Editing a minibinder against UPF0297 protein C7438_0584

The target is UPF0297 protein C7438_0584, from Bacillota.

Target sequence: MEPTDQTRTFSWGEGGEADLVRDILTDVYAALEEKGYDPVGQLVGYLLTGEPAYIPRHRQARNLIRKIPRDRLLEFLVRDYLTREVYPRLSPSAGTSSPDEGKGPSAPGERS

Starting minibinder sequence: SEEEEERWHMEANLDAYNILKSAPSVEEKIRRLKELYNELVAKGGDPEARIKARSIKKFIDVLEQ

Structure prediction before any mutation:
Amino acid sequence: MEPTDQTRTFSWGEGGEADLVRDILTDVYAALEEKGYDPVGQLVGYLLTGEPAYIPRHRQARNLIRKIPRDRLLEFLVRDYLTREVYPRLSPSAGTSSPDEGKGPSAPGERS
Amino acid sequence: SEEEEERWHMEANLDAYNILKSAPSVEEKIRRLKELYNELVAKGGDPEARIKARSIKKFIDVLEQ
Repeated sequence: MEPTDQTRTFSWGEGGEADLVRDILTDVYAALEEKGYDPVGQLVGYLLTGEPAYIPRHRQARNLIRKIPRDRLLEFLVRDYLTREVYPRLSPSAGTSSPDEGKGPSAPGERS
Repeated sequence: SEEEEERWHMEANLDAYNILKSAPSVEEKIRRLKELYNELVAKGGDPEARIKARSIKKFIDVLEQ
């Protein structure tokens, strides 16, 4: 679900944390895959218990994940899911269903 | 070794995660985790069992909060 177009974004507050979470989780995910572990399982264990040993030292993944306080990581993940999956079910789109999603049109047929 | 200990932690986490994923209720998750914990504790001085038991205990403690 996409909110109404608003120019009131705090890039240092919004973009900075989201970019940090994305970068860290990307590297942690890659490290887990290279070691043959299920990234979801290891991350869930880490989030539930706070035990950094569930994340490998490979590629500095353990050090990287510890840079985000666990509660902030949880909040980001919960907010992201609620925004994408829950909020749209509570707020129907405007009359035209035109979500700002998906790739650009593969075949721009204007004459249609 | 350090690599072995890391592997044991990650394996214990995987075992706990599989229990969390497959058990249908919090009560059943706790029951199965306690069963695994008890099996590990029964091995006494085995370094692998000690590391894994500590890991499993963390999941039990979280679920019983």

All structures and effects described here are computed predictions, and none has been checked by experiment.

What does p.Glu3Asp/p.His9Asn do to the starting binder? Predicted affinity is higher. In the binder's first helix, Asp3 forms a salt bridge with target Arg57, where Glu3 had no steady contact, while Asn9 rests against target Ala53 and Tyr54 as histidine did. Binder Glu2 and Glu6 also gain bonds to Arg57. Acids gathering around this positive loop residue may help, but neither edit is tested alone. This design becomes the running best.

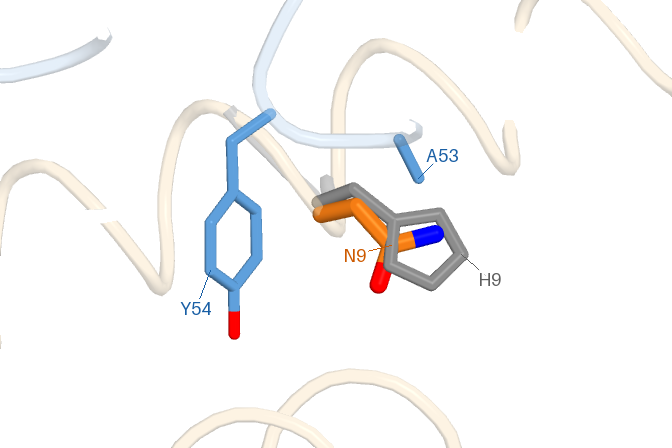
The p.His9Asn edit beside target Ala53 and Tyr54, with the old side chain gray, the new one orange and target residues blue. Only one of the repeated predictions is pictured each time, with dashes for its possible hydrogen bonds; the text follows the consensus of the predictions, so the two can differ.

How does p.Lys58Val, in the binder's third helix, fare? It lowers predicted affinity and is dropped. Lysine lay against target Thr49 and Glu51, pairing its charge with the glutamate. Short, neutral valine keeps only Thr49, so the missing salt bridge is a likely cause.

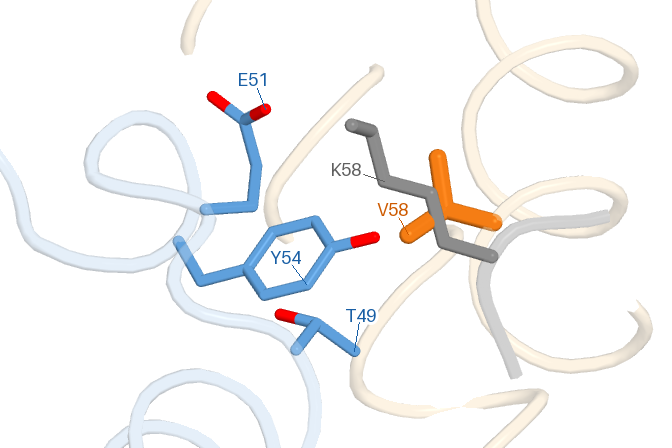
The p.Lys58Val edit with target Thr49, Glu51 and Tyr54.

What about the pair p.Arg7Asp/p.Lys58Val? Predicted affinity is again lower than for the running best. Binder Arg7 only grazed target Tyr37; Asp7 gains a backbone hydrogen bond there and a salt bridge to target Lys35. These apparently cannot make up for Val58 losing target Glu51.

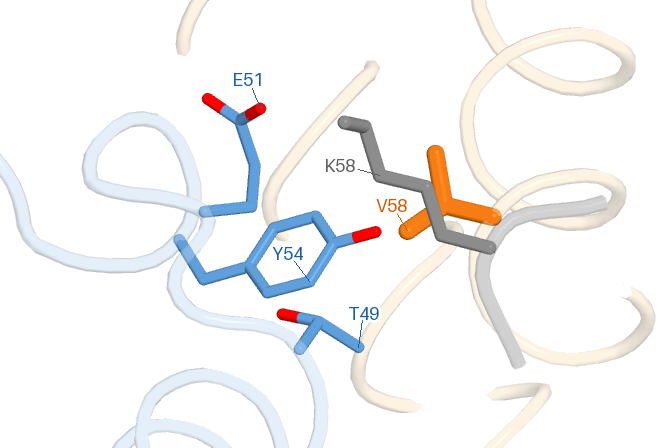
The p.Lys58Val edit from this pair, with target Thr49, Glu51 and Tyr54.

What follows from p.Leu20Glu/p.Lys58Tyr? Predicted affinity is far lower, and the binder cannot be placed reliably. The pair puts a charge where binder Leu20 brushed the nonpolar target Leu48 and removes the charge that paired with target Glu51. Either could be responsible.

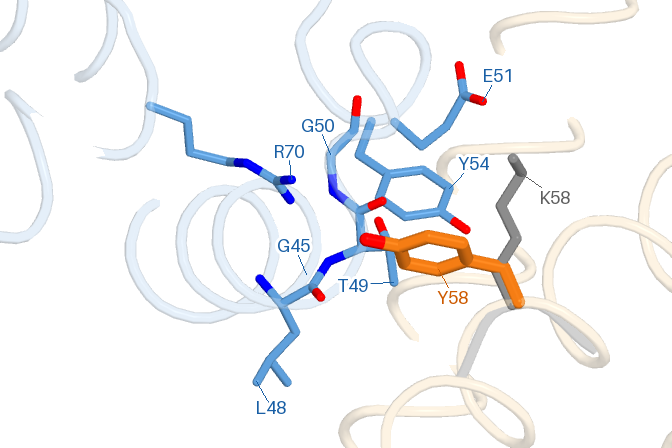
The p.Lys58Tyr edit, laid onto the earlier design's pose, near target Thr49, Glu51 and Tyr54.

What does p.Ser55His bring to the binder's third helix? It gives higher predicted affinity. Serine touched only target Tyr54. Histidine still packs against and hydrogen-bonds to that tyrosine, and also reaches target Glu51. Its polar ring may cover this patch better, although binder Lys58 lets go of target Thr49. The edit joins the running best.

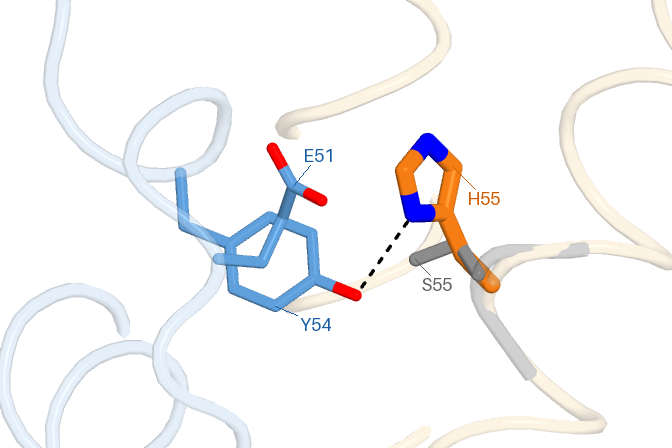
The p.Ser55His edit with target Glu51 and Tyr54.

How does the binder respond to p.Leu20Tyr? Predicted affinity is lower. Tyrosine settles against target Leu48, which leucine hardly reached, while binder Glu2 loses its backbone hydrogen bond to target Arg57. The larger ring might shift the first helix, but the contacts give no clear explanation.

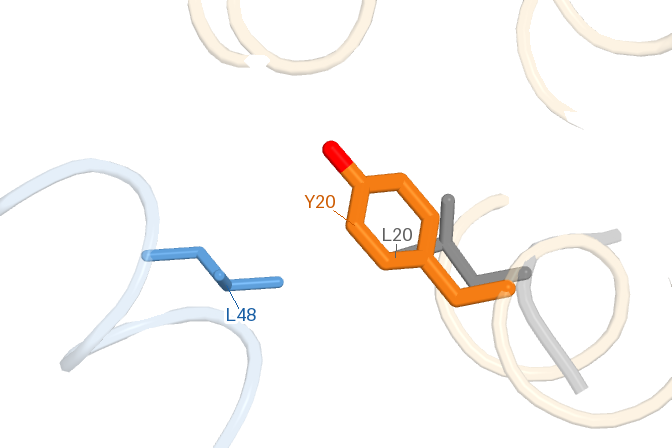
The p.Leu20Tyr edit beside target Leu48.

What happens with p.Met10Thr/p.Phe59Thr? The result is much lower predicted affinity, with no dependable bound arrangement. Binder Met10 lay across target Tyr37, Gln42, Tyr54 and Pro56, and binder Phe59 covered target Gly45, Thr49 and Tyr54. Small, polar threonines probably leave these surfaces poorly filled, though their effects cannot be separated.

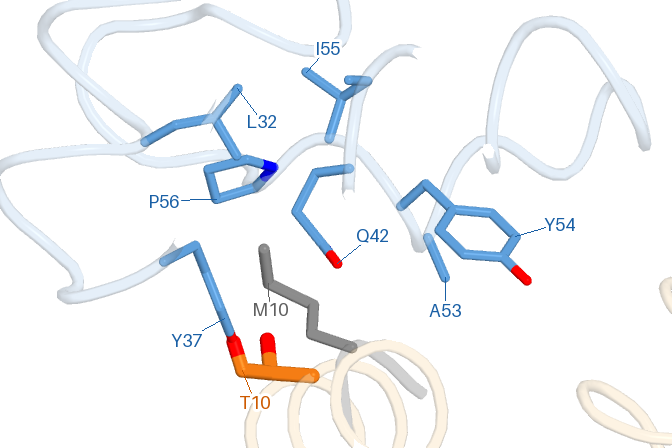
The p.Met10Thr edit among target Tyr37, Gln42, Tyr54 and Pro56.

Where does p.Asn13Ala lead? Predicted affinity falls far lower. Asn13, in the binder's first helix, hydrogen-bonded to target Gln42 and the backbone of target Gly41. Alanine's methyl group can do neither and keeps only the packing on target Tyr54. Losing those bonds with nothing in exchange plausibly explains the drop.

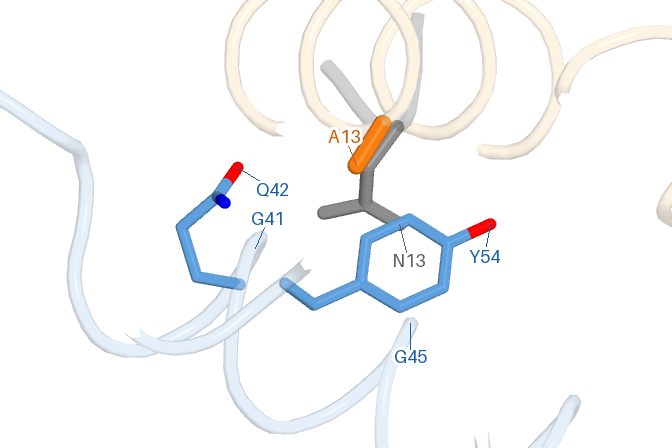
The p.Asn13Ala edit with target Gly41, Gln42 and Tyr54.

What is the effect of p.Arg7Met/p.His55Tyr? Predicted affinity is much lower. Binder Met7 finds no lasting partner. Binder Tyr55 keeps target Glu51 and Tyr54 and adds Ala53, but hydrogen-bonds to Tyr54 through the backbone, losing histidine's bond. That exchange may matter, yet the contacts do not readily explain so large a fall.

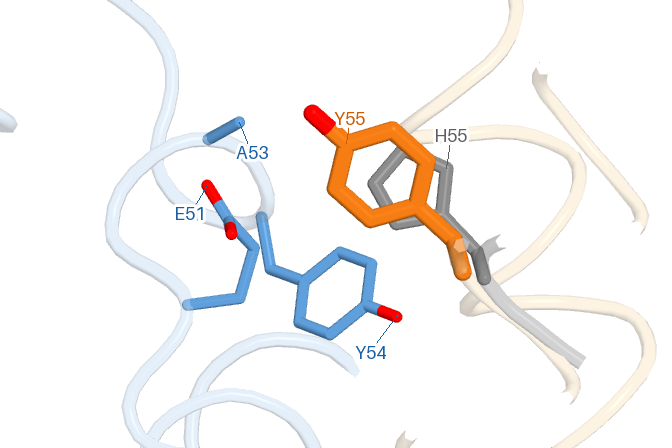
The p.His55Tyr edit with target Glu51, Ala53 and Tyr54.

How does p.Asn13Val/p.Val62Gln compare? It comes out far lower in predicted affinity, and its placement is uncertain. Valine's side chain cannot make binder Asn13's hydrogen bonds, while glutamine puts a polar group where binder Val62 rested on target Thr49. Both could contribute.

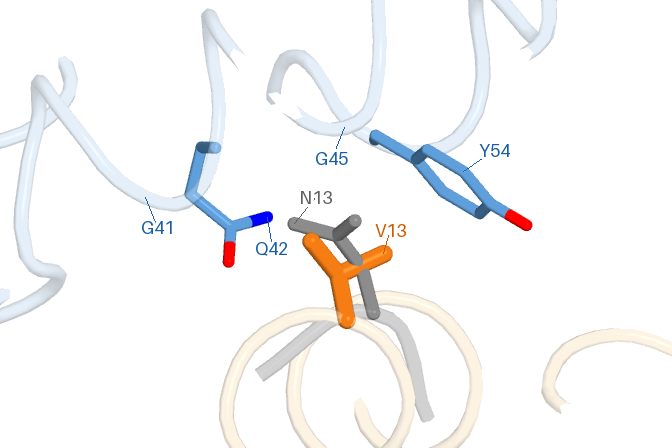
The p.Asn13Val edit with target Gly41, Gln42 and Tyr54.

What comes of p.Glu2Tyr/p.His55Arg? Predicted affinity is sharply lower, with no trustworthy model of the complex. Binder Tyr2 lacks the charge that paired with target Arg57, and binder Arg55 replaces the compact ring on target Tyr54 with a long, flexible chain. Their shares are unknown.

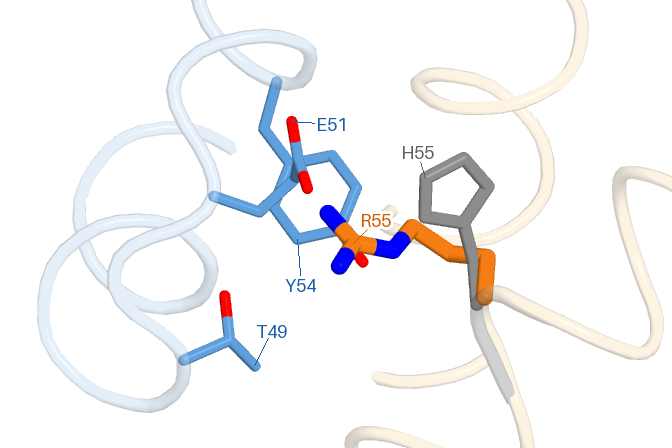
The p.His55Arg edit, laid onto the earlier design's pose, near target Thr49, Glu51 and Tyr54.

And p.Glu6Gln/p.Asn13Ser? Here predicted affinity is far lower, and no position on the target is convincing. Neutral glutamine cannot form binder Glu6's salt bridges with target Arg57 and Arg62. Serine may also be too short to span target Gly41 and Gln42 as binder Asn13 did.

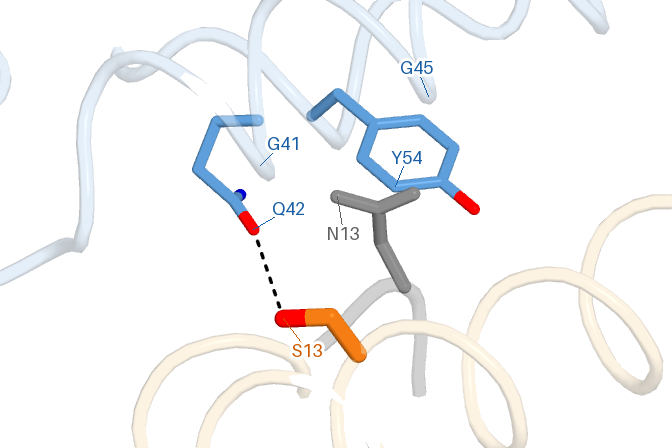
The p.Asn13Ser edit with target Gly41, Gln42 and Tyr54.

What does p.Tyr17Glu do? It leaves predicted affinity much lower and the binding geometry unresolved. Tyr17, in the binder's first helix, lay on Gly41 and Val44 of a target helix. Glutamate probably suits this nonpolar patch poorly and may be repelled by nearby target Asp38.

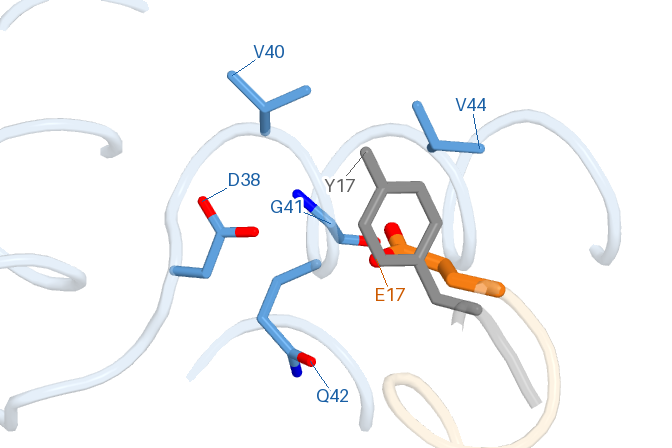
The p.Tyr17Glu edit near target Asp38, Gly41 and Val44.

How does p.Met10Gln/p.Lys58Gln turn out? Predicted affinity is far lower. Binder Gln10 retains target Tyr37 and Gln42 but loses Tyr54 and Pro56, and binder Gln58 merely skims target Glu51 without a salt bridge. Some bonds to target Arg57 disappear too. Glutamine seems to replace neither a greasy chain nor a charge, though neither edit is isolated.

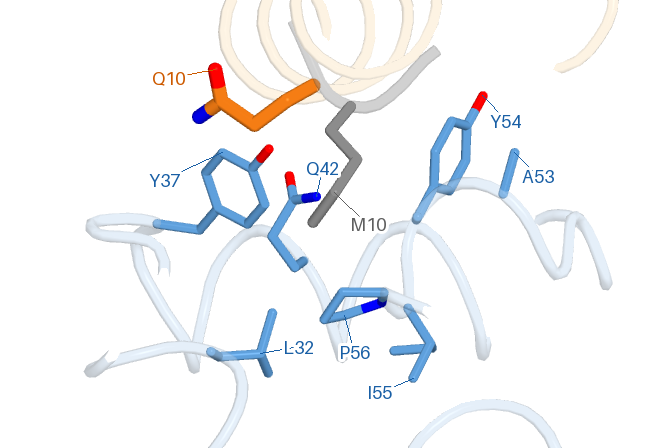
The p.Met10Gln edit among target Tyr37, Gln42, Tyr54 and Pro56.

What happens with p.Asn13Ala/p.Leu14Gly? Predicted affinity is higher. Binder Ala13 again touches only target Tyr54. However, where Leu14 scarcely met target Gln42, Gly14 makes a backbone hydrogen bond to it, and so does binder Met10. Since p.Asn13Ala alone fared badly on the same background, Gly14 makes the difference here, perhaps by clearing room for Gln42 to reach the binder's backbone. Both edits enter the running best, and glycine without Ala13 remains untested.

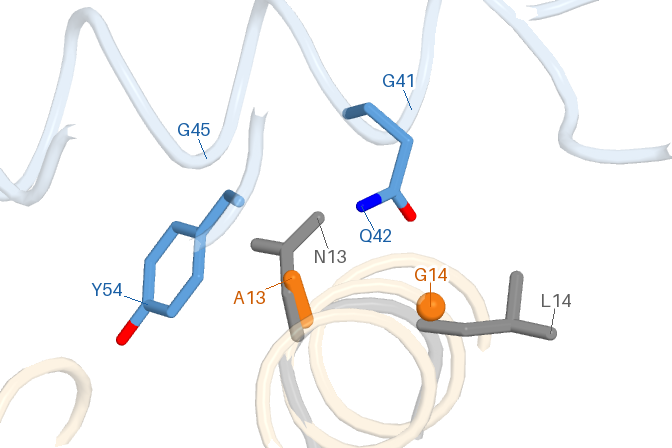
The p.Asn13Ala/p.Leu14Gly edits with target Gly41, Gln42, Gly45 and Tyr54.

What does p.Tyr17Gln change? Predicted affinity ends up lower. Glutamine still contacts target Gly41 and Val44, and binder Lys21 gains a salt bridge to target Asp38, but binder Val62 loses target Leu48. A slim, polar side chain probably covers the patch less well than a broad ring.

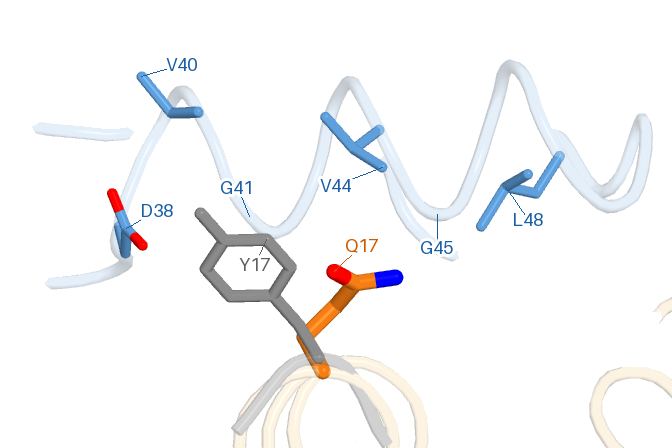
The p.Tyr17Gln edit near target Asp38, Gly41 and Val44.

What about p.Tyr17Leu/p.His55Arg? Far lower predicted affinity results, with no credible placement. The binder gives up both the ring on target Gly41 and Val44 and the ring on target Tyr54. Arg55 appeared in an earlier pair that fared similarly, so leucine cannot be singled out.

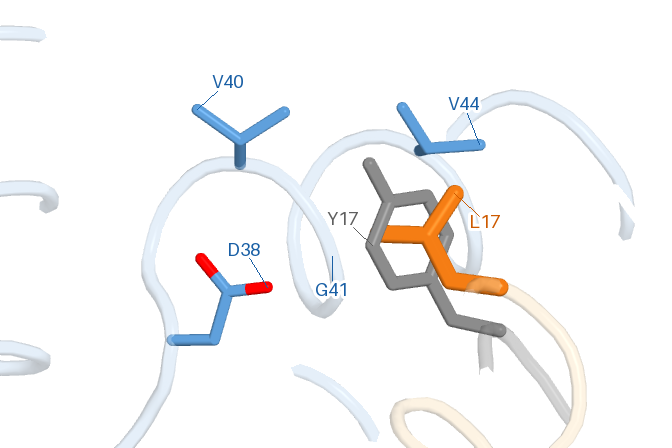
The p.Tyr17Leu edit near target Asp38, Gly41 and Val44.

How does p.Phe59Leu fare in the binder's third helix? Predicted affinity is much lower. Phenylalanine spanned target Gly45, Thr49 and Tyr54, whereas leucine only brushes target Leu48. The backbone bonds from binder Met10 and Gly14 to target Gln42 also vanish. Being hydrophobic seems insufficient here: a flat ring may be needed to fill the space over Gly45 and steady the interface.

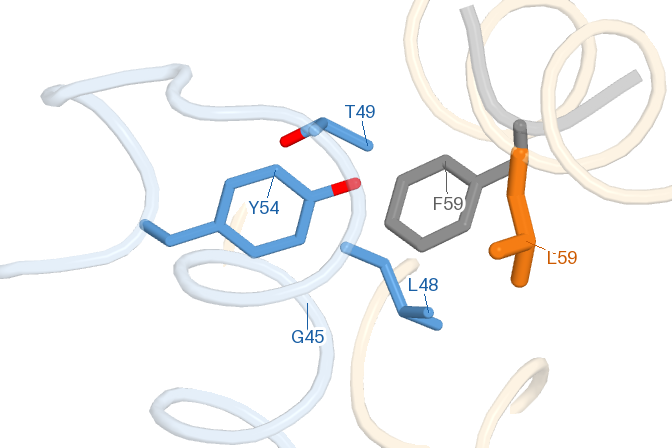
The p.Phe59Leu edit with target Gly45, Leu48, Thr49 and Tyr54.

What does p.Met10Val do in the first helix? Predicted affinity is about unchanged, and the running best keeps methionine. Valine gives up target Ile55 and Pro56 but retains Tyr37, Gln42 and Tyr54, including the backbone bond to Gln42. This suggests that methionine's extra reach is dispensable.

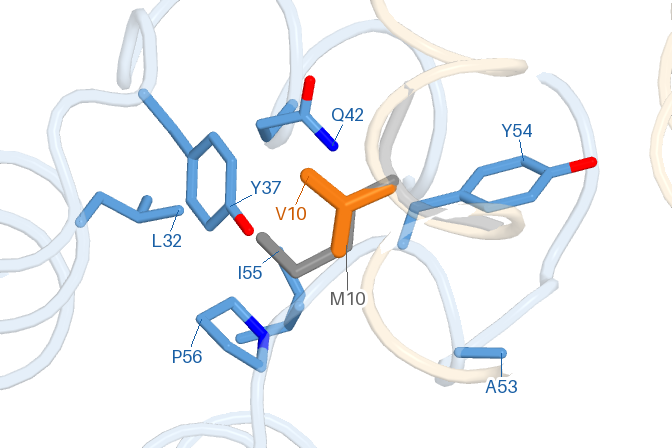
The p.Met10Val edit among target Tyr37, Gln42, Tyr54, Ile55 and Pro56.

The best design overall carries p.Glu3Asp/p.His9Asn/p.Asn13Ala/p.Leu14Gly/p.Ser55His. Its predicted affinity is far higher than that of the starting binder, and its interface is modelled with confidence.

Final sequence: SEDEEERWNMEAAGDAYNILKSAPSVEEKIRRLKELYNELVAKGGDPEARIKARHIKKFIDVLEQ

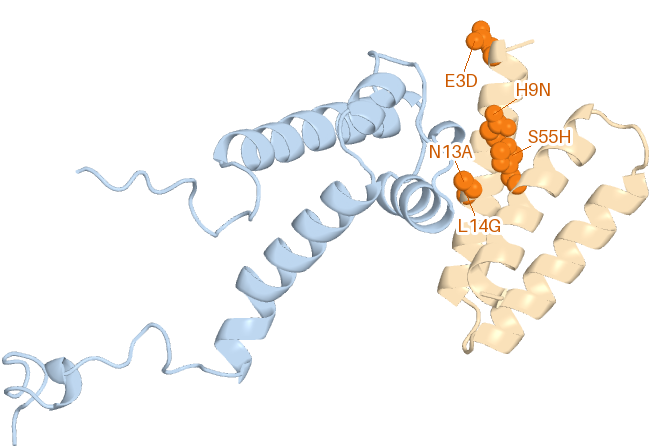
The whole final complex, with the target pale blue, the binder pale orange and side chains that differ from the start shown as orange spheres.

For this target, the predictions favor aromatic rings over the exposed helix glycines: binder Tyr17 on target Gly41 and Val44, and binder Phe59 on target Gly45, Thr49 and Tyr54. Around that same Tyr54, they favor histidine at binder position 55 and a nonpolar side chain at binder position 10, where methionine and valine both serve. Target Gln42 appears to need hydrogen-bond partners, best supplied by the binder's backbone when Ala13 is paired with Gly14. Complementary charges complete the interface, with binder Glu2, Asp3 and Glu6 around target Arg57 and binder Lys58 facing target Glu51, although the acids are never tested singly.

The predictions argue against glutamate or glutamine at binder position 17, leucine at 59, tyrosine at 20, losing the charge at 58, and removing Asn13 while Leu14 remains. Tyrosine or arginine at 55 and polar residues at 10 also look unpromising, but that evidence comes only from paired edits.